A helical minibinder against a SAM-dependent methyltransferase

The site posed a problem of mixed chemistry. A few strands displayed aromatic and aliphatic side chains, while the neighbouring loops were crowded with aspartate and glutamate. A binder had to cover the greasy part and still offer partners to the polar groups it shielded from water. The target was a SAM-dependent methyltransferase from a Spirochaetota bacterium, possibly a single domain of the protein. All structures and binding outcomes here were computed predictions, and none came from an assay.

Target sequence: MLKPENDSMGHAITDYYETGSAGNLFVYSDICETDEIPVPYMFRTFKEMPTLEQKALNLCHGEVLDVGAAAGAHSLWLQNNGINTSAIDISRLSVNIMKKRGIKNVHCCNINTLSADKKYDTLLLLMNGTGLAGTLDNLSMFLKQCSSLLKSGGQILIDSSDLIYLFDSLDEIPKDYYYGEVEYQIVYKDIISKSFNWLFVDYNRLKLTAENNGMKCSRIMDSKNFHYLARIIL

Starting binder, 76 residues: GLKGMTPKSLFKKFFNVFLKNAGRFLRRQGRRLKAASSMSGEKKAAFAKKVLRVVIKFFQTFLEIFFQNLKRLLAQ

The predicted pose of the binder on its target:
């Protein structure tokens, strides 16, 4: 669980929901220049979502678990379309905002510790859902945890990007670590997150990892910068 | 929160964030350059310029964050 004093994203989401504006959300990473996240984007409507996210939402069926739901943009749309939806996030602040937005089933928890007593027809992991695995070495265990939450016939809808596009040639690619393993730190006003690992994984490695765990993995859609949507089933 | 902070403590807080992130970034870029040992001197120079631009951007962003927070502190 995130402590409020380190929950940069949760504070930005709260400020925007309550006042209609927010300060800048700055993202430090070890792979590229410092970036900003537009906080209003966390509240995007279906029409404002990228085609990849729209496709993922349209593929949801049955009881859906929205993992890392943040401000609840995907969960709100699913719920408003009559889909039985549960949302989880590690940010207490974000969970509070999702509740205020009228999302009925919202819980503050980490997917890695979520009990498999309740199972779902669809797990939805968007906005680089493989990031929750943290590192390539942890991807197998992460997919096992996700699959343990599936009903018979259930699906995982997850996106990622192959960061190979950041390199001008093959000789720029380091050999002593996987280039898709990123370390982030997020700053909002005077609130500084702890550093955290975030995995971007190429499709071939995702597919191989899923298959090595007895799952089937297919590529549903591609977008810019080798961004892709995958479906993983038992 | 900013309550109880001085401009000196605000600067120190954000400068430490900058140093940590710049260090992590530079270490990763150094590993990329080391892995590319067959890269020509011209390619290495172009890569070093790319790294320098990112470091300058990090410093500019630090100043932006600091002054935004300083303005909020003075408005209290």
């Amino acid at each position: 669980m995130l402590k409020p004093e380190n929950d940069s994203m949760g504070h930005a989401i709260t400020d925007y929901y309550e006042t209609g504006s927010a300060g800048n959300l700055f993202v430090y990473s070890d792979i590229c220049e410092t970036d900003e996240i537009p906080v209003p984007y966390m509240f995007r409507t279906f029409k404002e979502m990228p085609t990849l996210e729209q496709k993922a939402l349209n593929l949801c069926h049955g009881e859906v678990l929205d993992v890392g739901a943040a401000a609840g943009a995907h969960s709100l749309w699913l719920q408003n379309n009559g889909i039985n939806t549960s949302a989880i996030d590690i940010s207490r602040l974000s969970v509070n905002i999702m509740k205020k937005r009228g999302i009925k089933n919202v819980h503050c928890c980490n997917i890695n510790t979520l009990s498999a007593d309740k199972k779902y027809d669809t797990l939805l992991l968007l906005m680089n859902g493989t990031g929750l695995a943290g590192t390539l070495d942890n991807l197998s265990m992460f997919l096992k945890q996700c699959s343990s939450l599936l009903k018979s016939g259930g699906q995982i809808l997850i996106d990622s990007s192959d960061l190979i596009y950041l390199f001008d040639s093959l000789d720029e690619i380091p050999k002593d670590y996987y280039y898709g393993e990123v370390e982030y730190q997020i700053v909002y006003k005077d609130i500084i997150s702890k550093s955290f690992n975030w995995l971007f994984v190429d499709y071939n490695r995702l597919k191989l990892t899923a298959e090595n765990n007895g799952m089937k993995c297919s590529r549903i859609m591609d977008s810019k910068n080798f961004h892709y949507l995958a479906r993983i089933i038992l | 929160g900013l309550k109880g902070m001085t401009p000196k403590s605000l600067f120190k807080k954000f400068f430490n964030v900058f140093l940590k992130n710049a260090g992590r970034f530079l270490r990763r870029q150094g590993r990329r350059l080391k892995a590319a040992s067959s890269m020509s001197g011209e390619k290495k120079a172009a890569f070093a310029k790319k790294v320098l631009r990112v470091v300058i951007k990090f410093f500019q962003t630090f100043l932006e964050i600091f002054f935004q927070n300083l303005k909020r502190l003075l408005a209290q």

The binder laid two helices across the site. The first ran from target D190 and I192, past Y28 and D30, to the loop containing E172 and P174. The second returned over target C32, T34 and F26 to K189 and D190. Each trial made one change to the best design so far, which at first was this starting design.

In trial 1, the F14I variant's predicted affinity sank far below that of the starting design. Binder F14, in the first helix, had packed against target V187, D190 and I192. With isoleucine there, the complex could not be modelled with confidence, so there were no new contacts to read. Isoleucine is hydrophobic too, which suggested that the ring's reach or shape mattered.

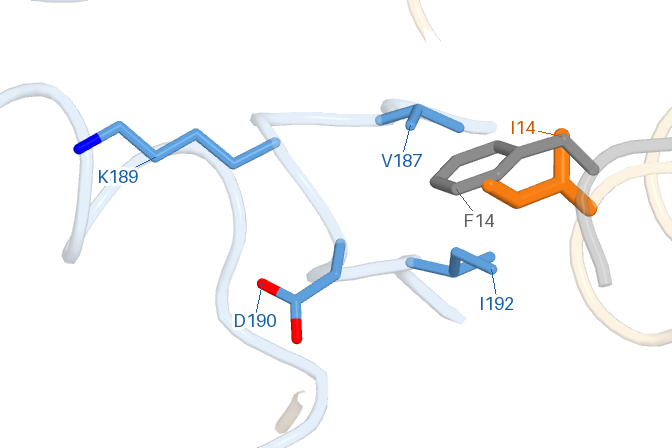
F14I beside target V187, K189, D190 and I192, with the old side chain in gray, the new one in orange and target residues in blue. Here and below, any dashes link polar atoms that lie close in one sampled model; the discussion ignores those that don't recur across predictions.

In trial 2, with K13D, predicted binding appeared greatly diminished. Binder K13, in the first helix, had donated a hydrogen bond to the backbone of target D190 and rested on I192. The variant had no reliable placement. Aspartate is short, cannot donate that bond and would bring a negative charge toward D190, any of which could have contributed.

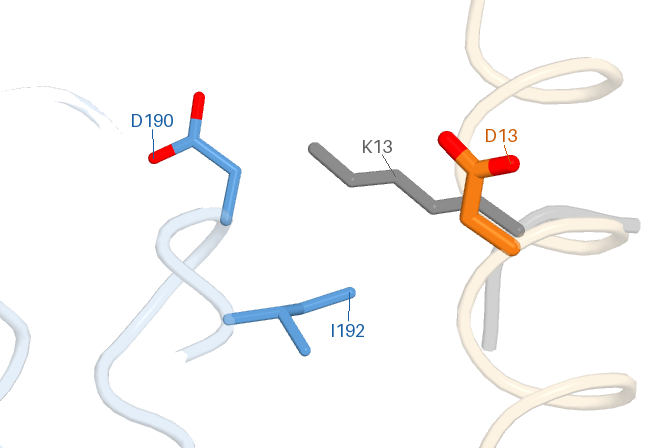
K13D with target D190 and I192.

In trial 3, the computed affinity of the F14V variant came out behind the starting design. Valine kept no consistent contact with the target, where phenylalanine had touched V187, D190 and I192. Far along the helix, binder R32 also lost its salt bridge to target E172. Both smaller, branched replacements probably fell short of this patch, though the contacts did not explain why valine cost less than isoleucine.

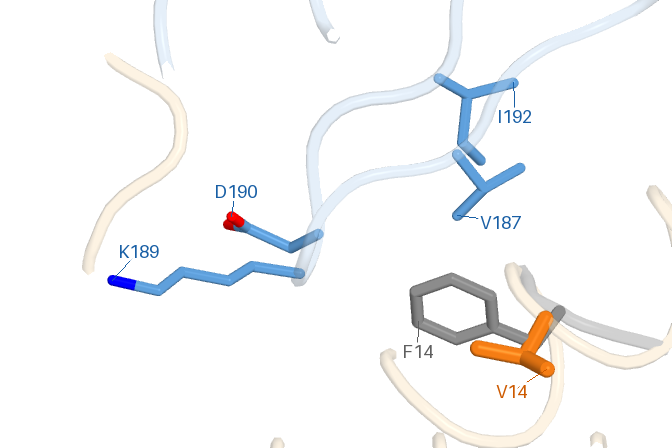
F14V with target V187, K189, D190 and I192.

In trial 4, carrying N69F, the binder was predicted to be much weaker. Binder N69, late in the second helix, had packed on target K189 and D190 and hydrogen-bonded to their backbone. No dependable model of the variant complex emerged. A phenyl ring has no amide to offer those backbone groups and may also have been too bulky.

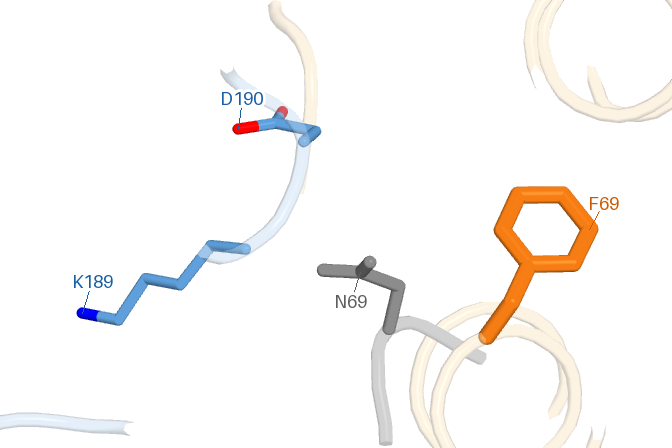
N69F with target K189 and D190.

In trial 5, V54H loosened modelled binding. Binder V54, in the second helix, had packed on target C32 and E33, whereas histidine only grazed I31, C32 and E33. Binder R32 lost its contacts with target F167, E172 and P174, and new packing elsewhere did not compensate. The rigid ring may have fitted poorly against this loop.

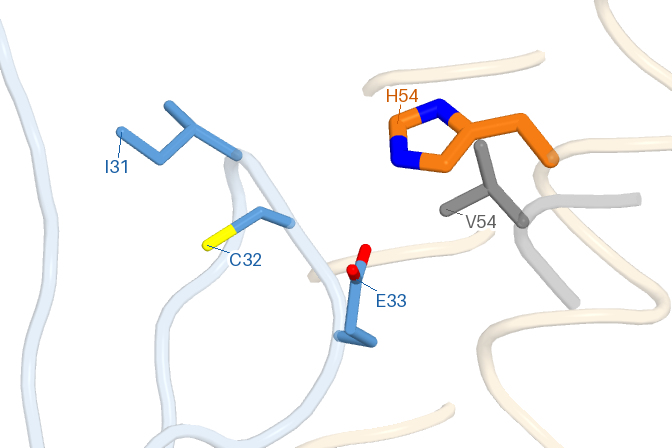
V54H with target I31, C32 and E33, the old binder overlaid on the new pose.

In trial 6, the L2Y variant's affinity probably fell below that of the starting design. In the binder's N-terminal loop, L2 had packed on target D190, and both G1 and L2 had reached that residue through backbone hydrogen bonds. Tyrosine kept the packing, but those bonds disappeared. The larger side chain may have shifted the binder's tail out of bonding position.

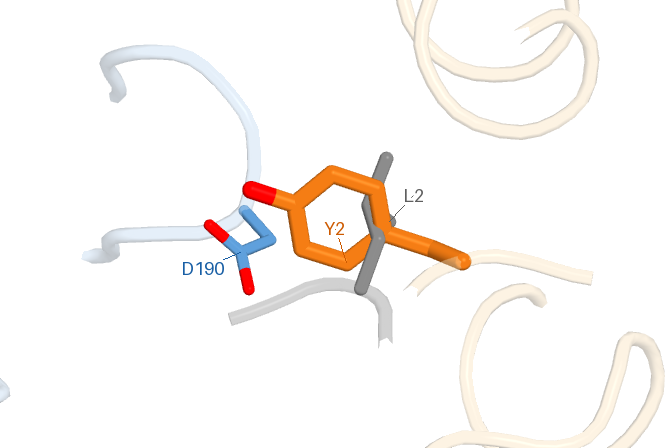
L2Y with target D190.

In trial 7, with V17I, computed binding appeared reduced. Binder V17, in the first helix, had touched both target Y28 and I192, but isoleucine touched only I192. One turn away, binder F14 lost its packing on target D190 and I192. The space seemed tight enough that a single added methylene could disturb the neighbouring ring.

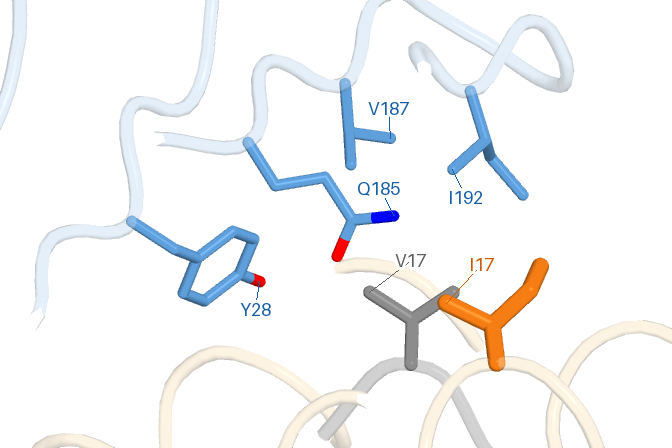
V17I with target Y28, Q185, V187 and I192.

In trial 8, the predicted affinity of the Q68N variant trailed the starting design. Binder Q68, in the second helix, had only brushed target N24 and F26, and the shorter asparagine made no lasting contact. Binder F14 again slipped off target D190 and I192. The local contacts did not explain why so marginal a residue mattered.

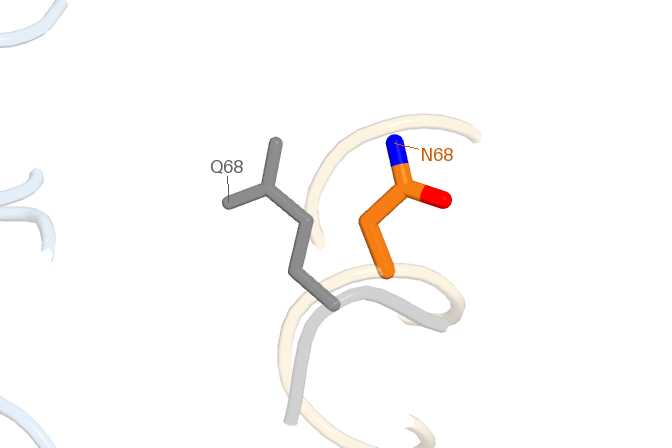
Q68N with the old binder overlaid on the new pose and no target residue near enough to draw.

In trial 9, carrying K43R, the binder was probably weaker than the starting design. Binder K43, early in the second helix, had scarcely reached target S169 and D171. Arginine hydrogen-bonded to S169 and formed a salt bridge with D171, but binder R32 lost its hold on target F167, E172 and P174. The attractive new pairing may have come at the cost of how the binder sat on this loop.

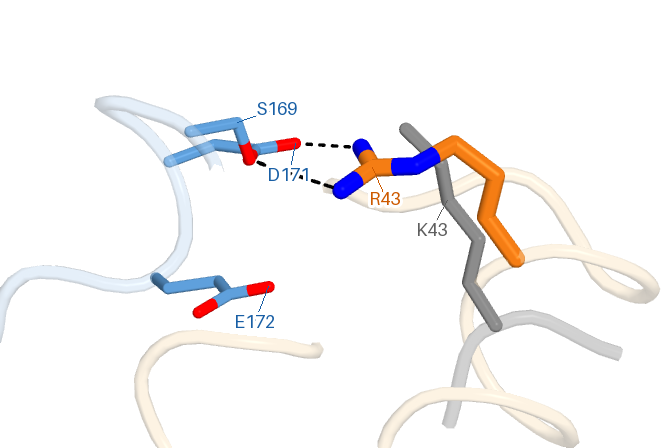
K43R with target S169, D171 and E172, the old binder overlaid on the new pose.

In trial 10, A35L sharply loosened predicted binding. Binder A35, at the end of the first helix, had packed on target P174. The leucine variant could not be placed on the target with confidence. A methyl group allows a close approach, and leucine plausibly needed more room than the loop offered.

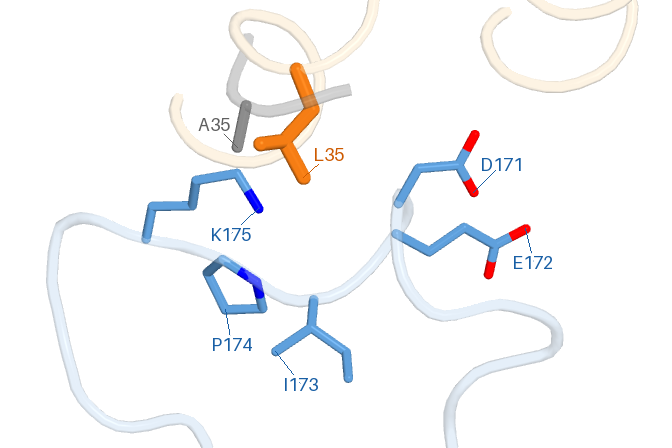
A35L with target D171, E172, I173, P174 and K175.

In trial 11, the N69T variant's predicted affinity dropped far below that of the starting design. As with phenylalanine, no trustworthy pose was found. Threonine is small and polar, so bulk alone could not account for both results. Binder N69 more likely supplied the particular length and amide geometry needed to bond with the backbone of target K189 and D190.

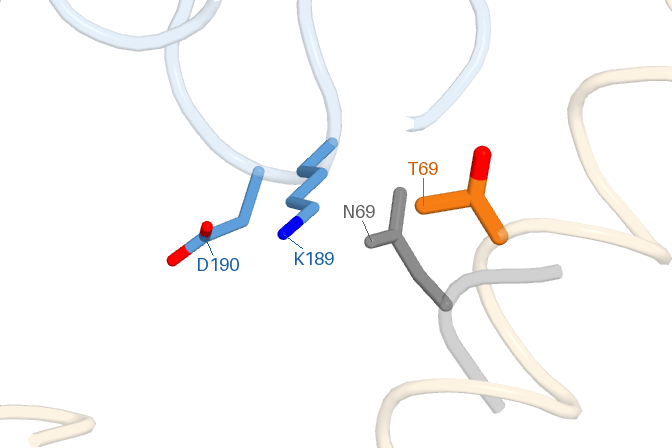
N69T with target K189 and D190, the variant overlaid on the earlier design's pose.

In trial 12, with N21R, predicted binding appeared greatly enhanced. Binder N21, midway along the first helix, had packed on target Y28 and hydrogen-bonded to Q185. Arginine packed on both, formed a salt bridge with target E183, and hydrogen-bonded to S195, which binder R24 released. It probably suited the site because its aliphatic stem could cover the strand surface while its charged tip reached polar partners. The change was kept, and this variant became the best design so far.

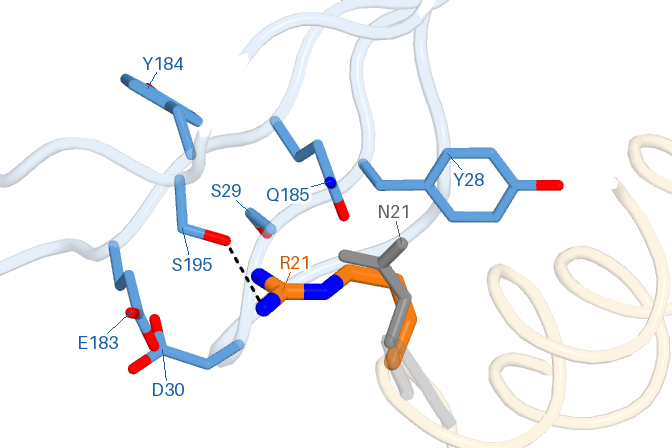
N21R with target Y28, D30, E183, Q185 and S195.

In trial 13, the computed affinity of the V54R variant came out about even with the N21R design. Valine's packing on target E33 gave way to hydrogen bonds from arginine to the backbone of I31 and C32. Binder R21 gained a salt bridge to target D30 but lost its bond to S195. Gains and losses seemed to cancel. Flexible arginine may have adapted to the loop more easily than histidine, although they were tried in different backgrounds. V54 stayed.

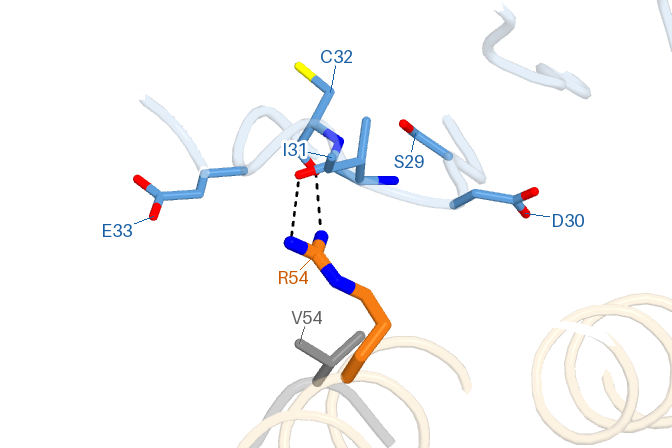
V54R with target D30, I31, C32 and E33.

In trial 14, carrying T61N, the binder was predicted to be weaker than the best design so far. Binder T61, in the second helix, had packed on target F26, Y28 and T34, while asparagine kept only F26. Threonine's branch and methyl group probably matched this aromatic surface better than a polar amide did.

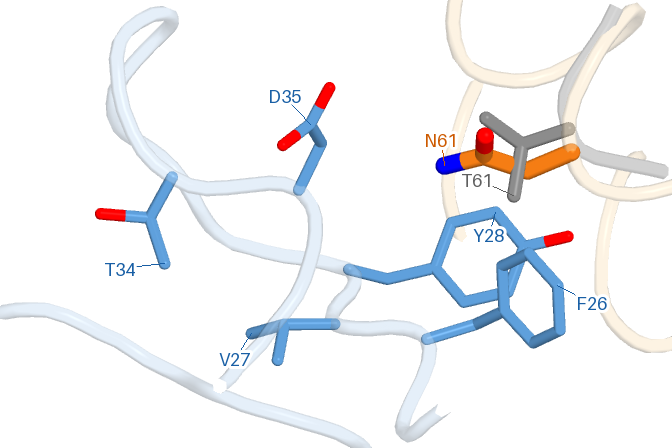
T61N with target F26, Y28 and T34.

In trial 15, F58M tightened predicted binding. Binder F58, in the second helix, had packed on target Y28, E33 and T34, and methionine touched only Y28. Elsewhere, binder R24 gained a salt bridge to target D30, R31 packed on P174, and R32 moved its backbone-directed hydrogen bond from E172 to L166. Since local contact shrank, the benefit may have come from a slimmer side chain letting the helices settle differently. F58M joined N21R in the best design so far.

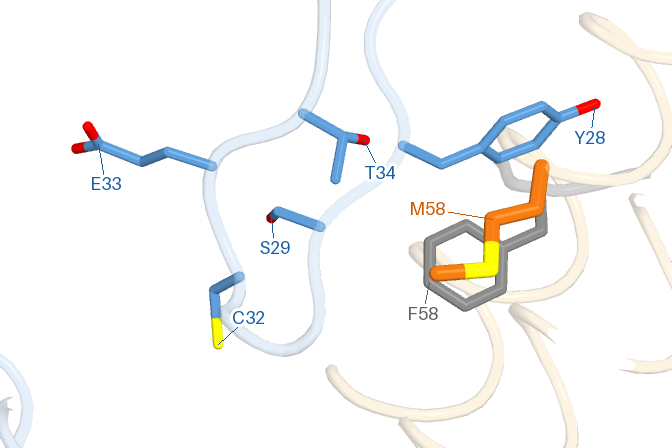
F58M with target Y28, C32, E33 and T34.

In trial 16, the M58I variant's affinity probably stayed level with the best design so far. Isoleucine packed on target Y28 just as methionine had, with some contacts exchanged elsewhere. Methionine's sulfur and flexibility therefore seemed dispensable, and a hydrophobic side chain smaller than phenylalanine seemed sufficient. M58 was retained.

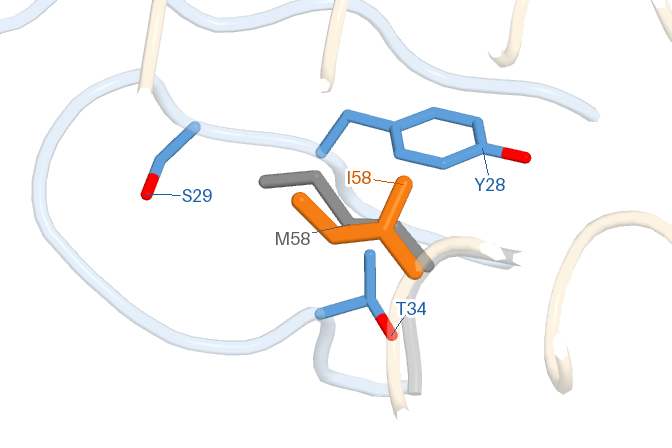
M58I with target Y28, S29 and T34.

In trial 17, with S37T, modelled binding appeared unaffected. In the loop between the binder's helices, serine and threonine alike only skimmed target D171, although neighbouring binder A36 gained packing on it. The added methyl group probably mattered little at this edge of the interface, and the change was not kept.

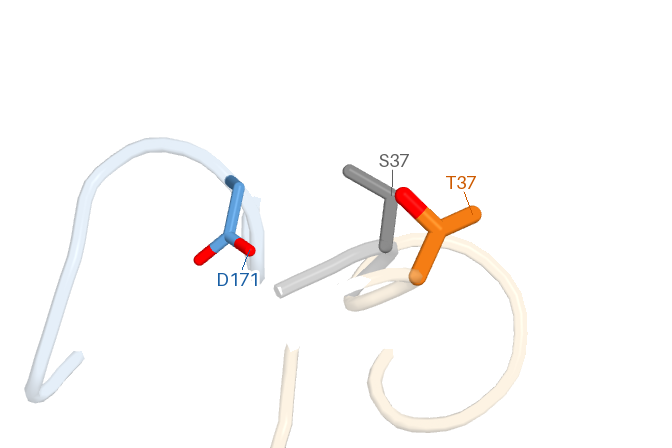
S37T with target D171.

In trial 18, the predicted affinity of the R32I variant roughly matched the best design so far. Binder R32, in the first helix, had hydrogen-bonded to the backbone of target L166, packed on F167 and P174, and formed a salt bridge with E172. Isoleucine simply packed on E172 and P174, while binder K43 gained a salt bridge to target D171 and F47 packed on E172. These may have offset the losses. The R32 salt bridge was thus replaceable here, so its loss alone need not have explained earlier declines. R32 stayed.

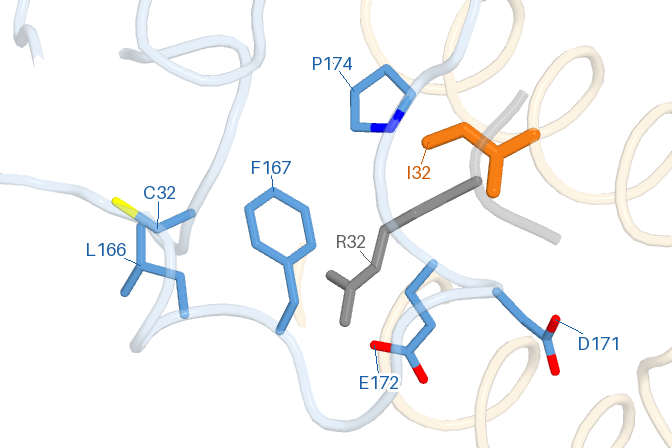
R32I with target L166, F167, E172 and P174.

The best design overall carried N21R and F58M. It was predicted to bind far better than the start, with a confidently modelled interface.

Final binder: GLKGMTPKSLFKKFFNVFLKRAGRFLRRQGRRLKAASSMSGEKKAAFAKKVLRVVIKMFQTFLEIFFQNLKRLLAQ

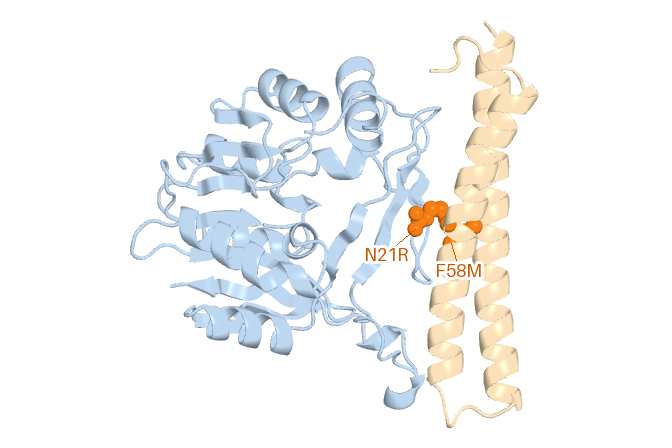
The whole final complex, with the target in pale blue, the binder in pale orange and the side chains that differ from the start as orange spheres.

The predictions favored a close fit around target V187, K189, D190 and I192. On the binder, that meant an aromatic ring at position 14, asparagine at 69 and lysine at 13 to bond with the target backbone, valine at 17, and leucine at 2. Across target F26 and Y28, they favored threonine at binder position 61 and methionine or isoleucine at 58. The largest predicted gain came from arginine at binder position 21, spanning target Y28, Q185, E183 and S195. Binder R24, R28 and R31 also paired with target acids in the final model, though they were never varied.

The predictions disfavored an acid at binder position 13, small branched residues at 14, phenylalanine or threonine at 69, added bulk at 2, 17 or 35, histidine at 54, and asparagine at 61 or 68. Positive charge was not rewarded everywhere on this acidic surface, since arginine brought no computed benefit at 54 and a penalty at 43. The models favored it where it could add polar partners while preserving the surrounding packing.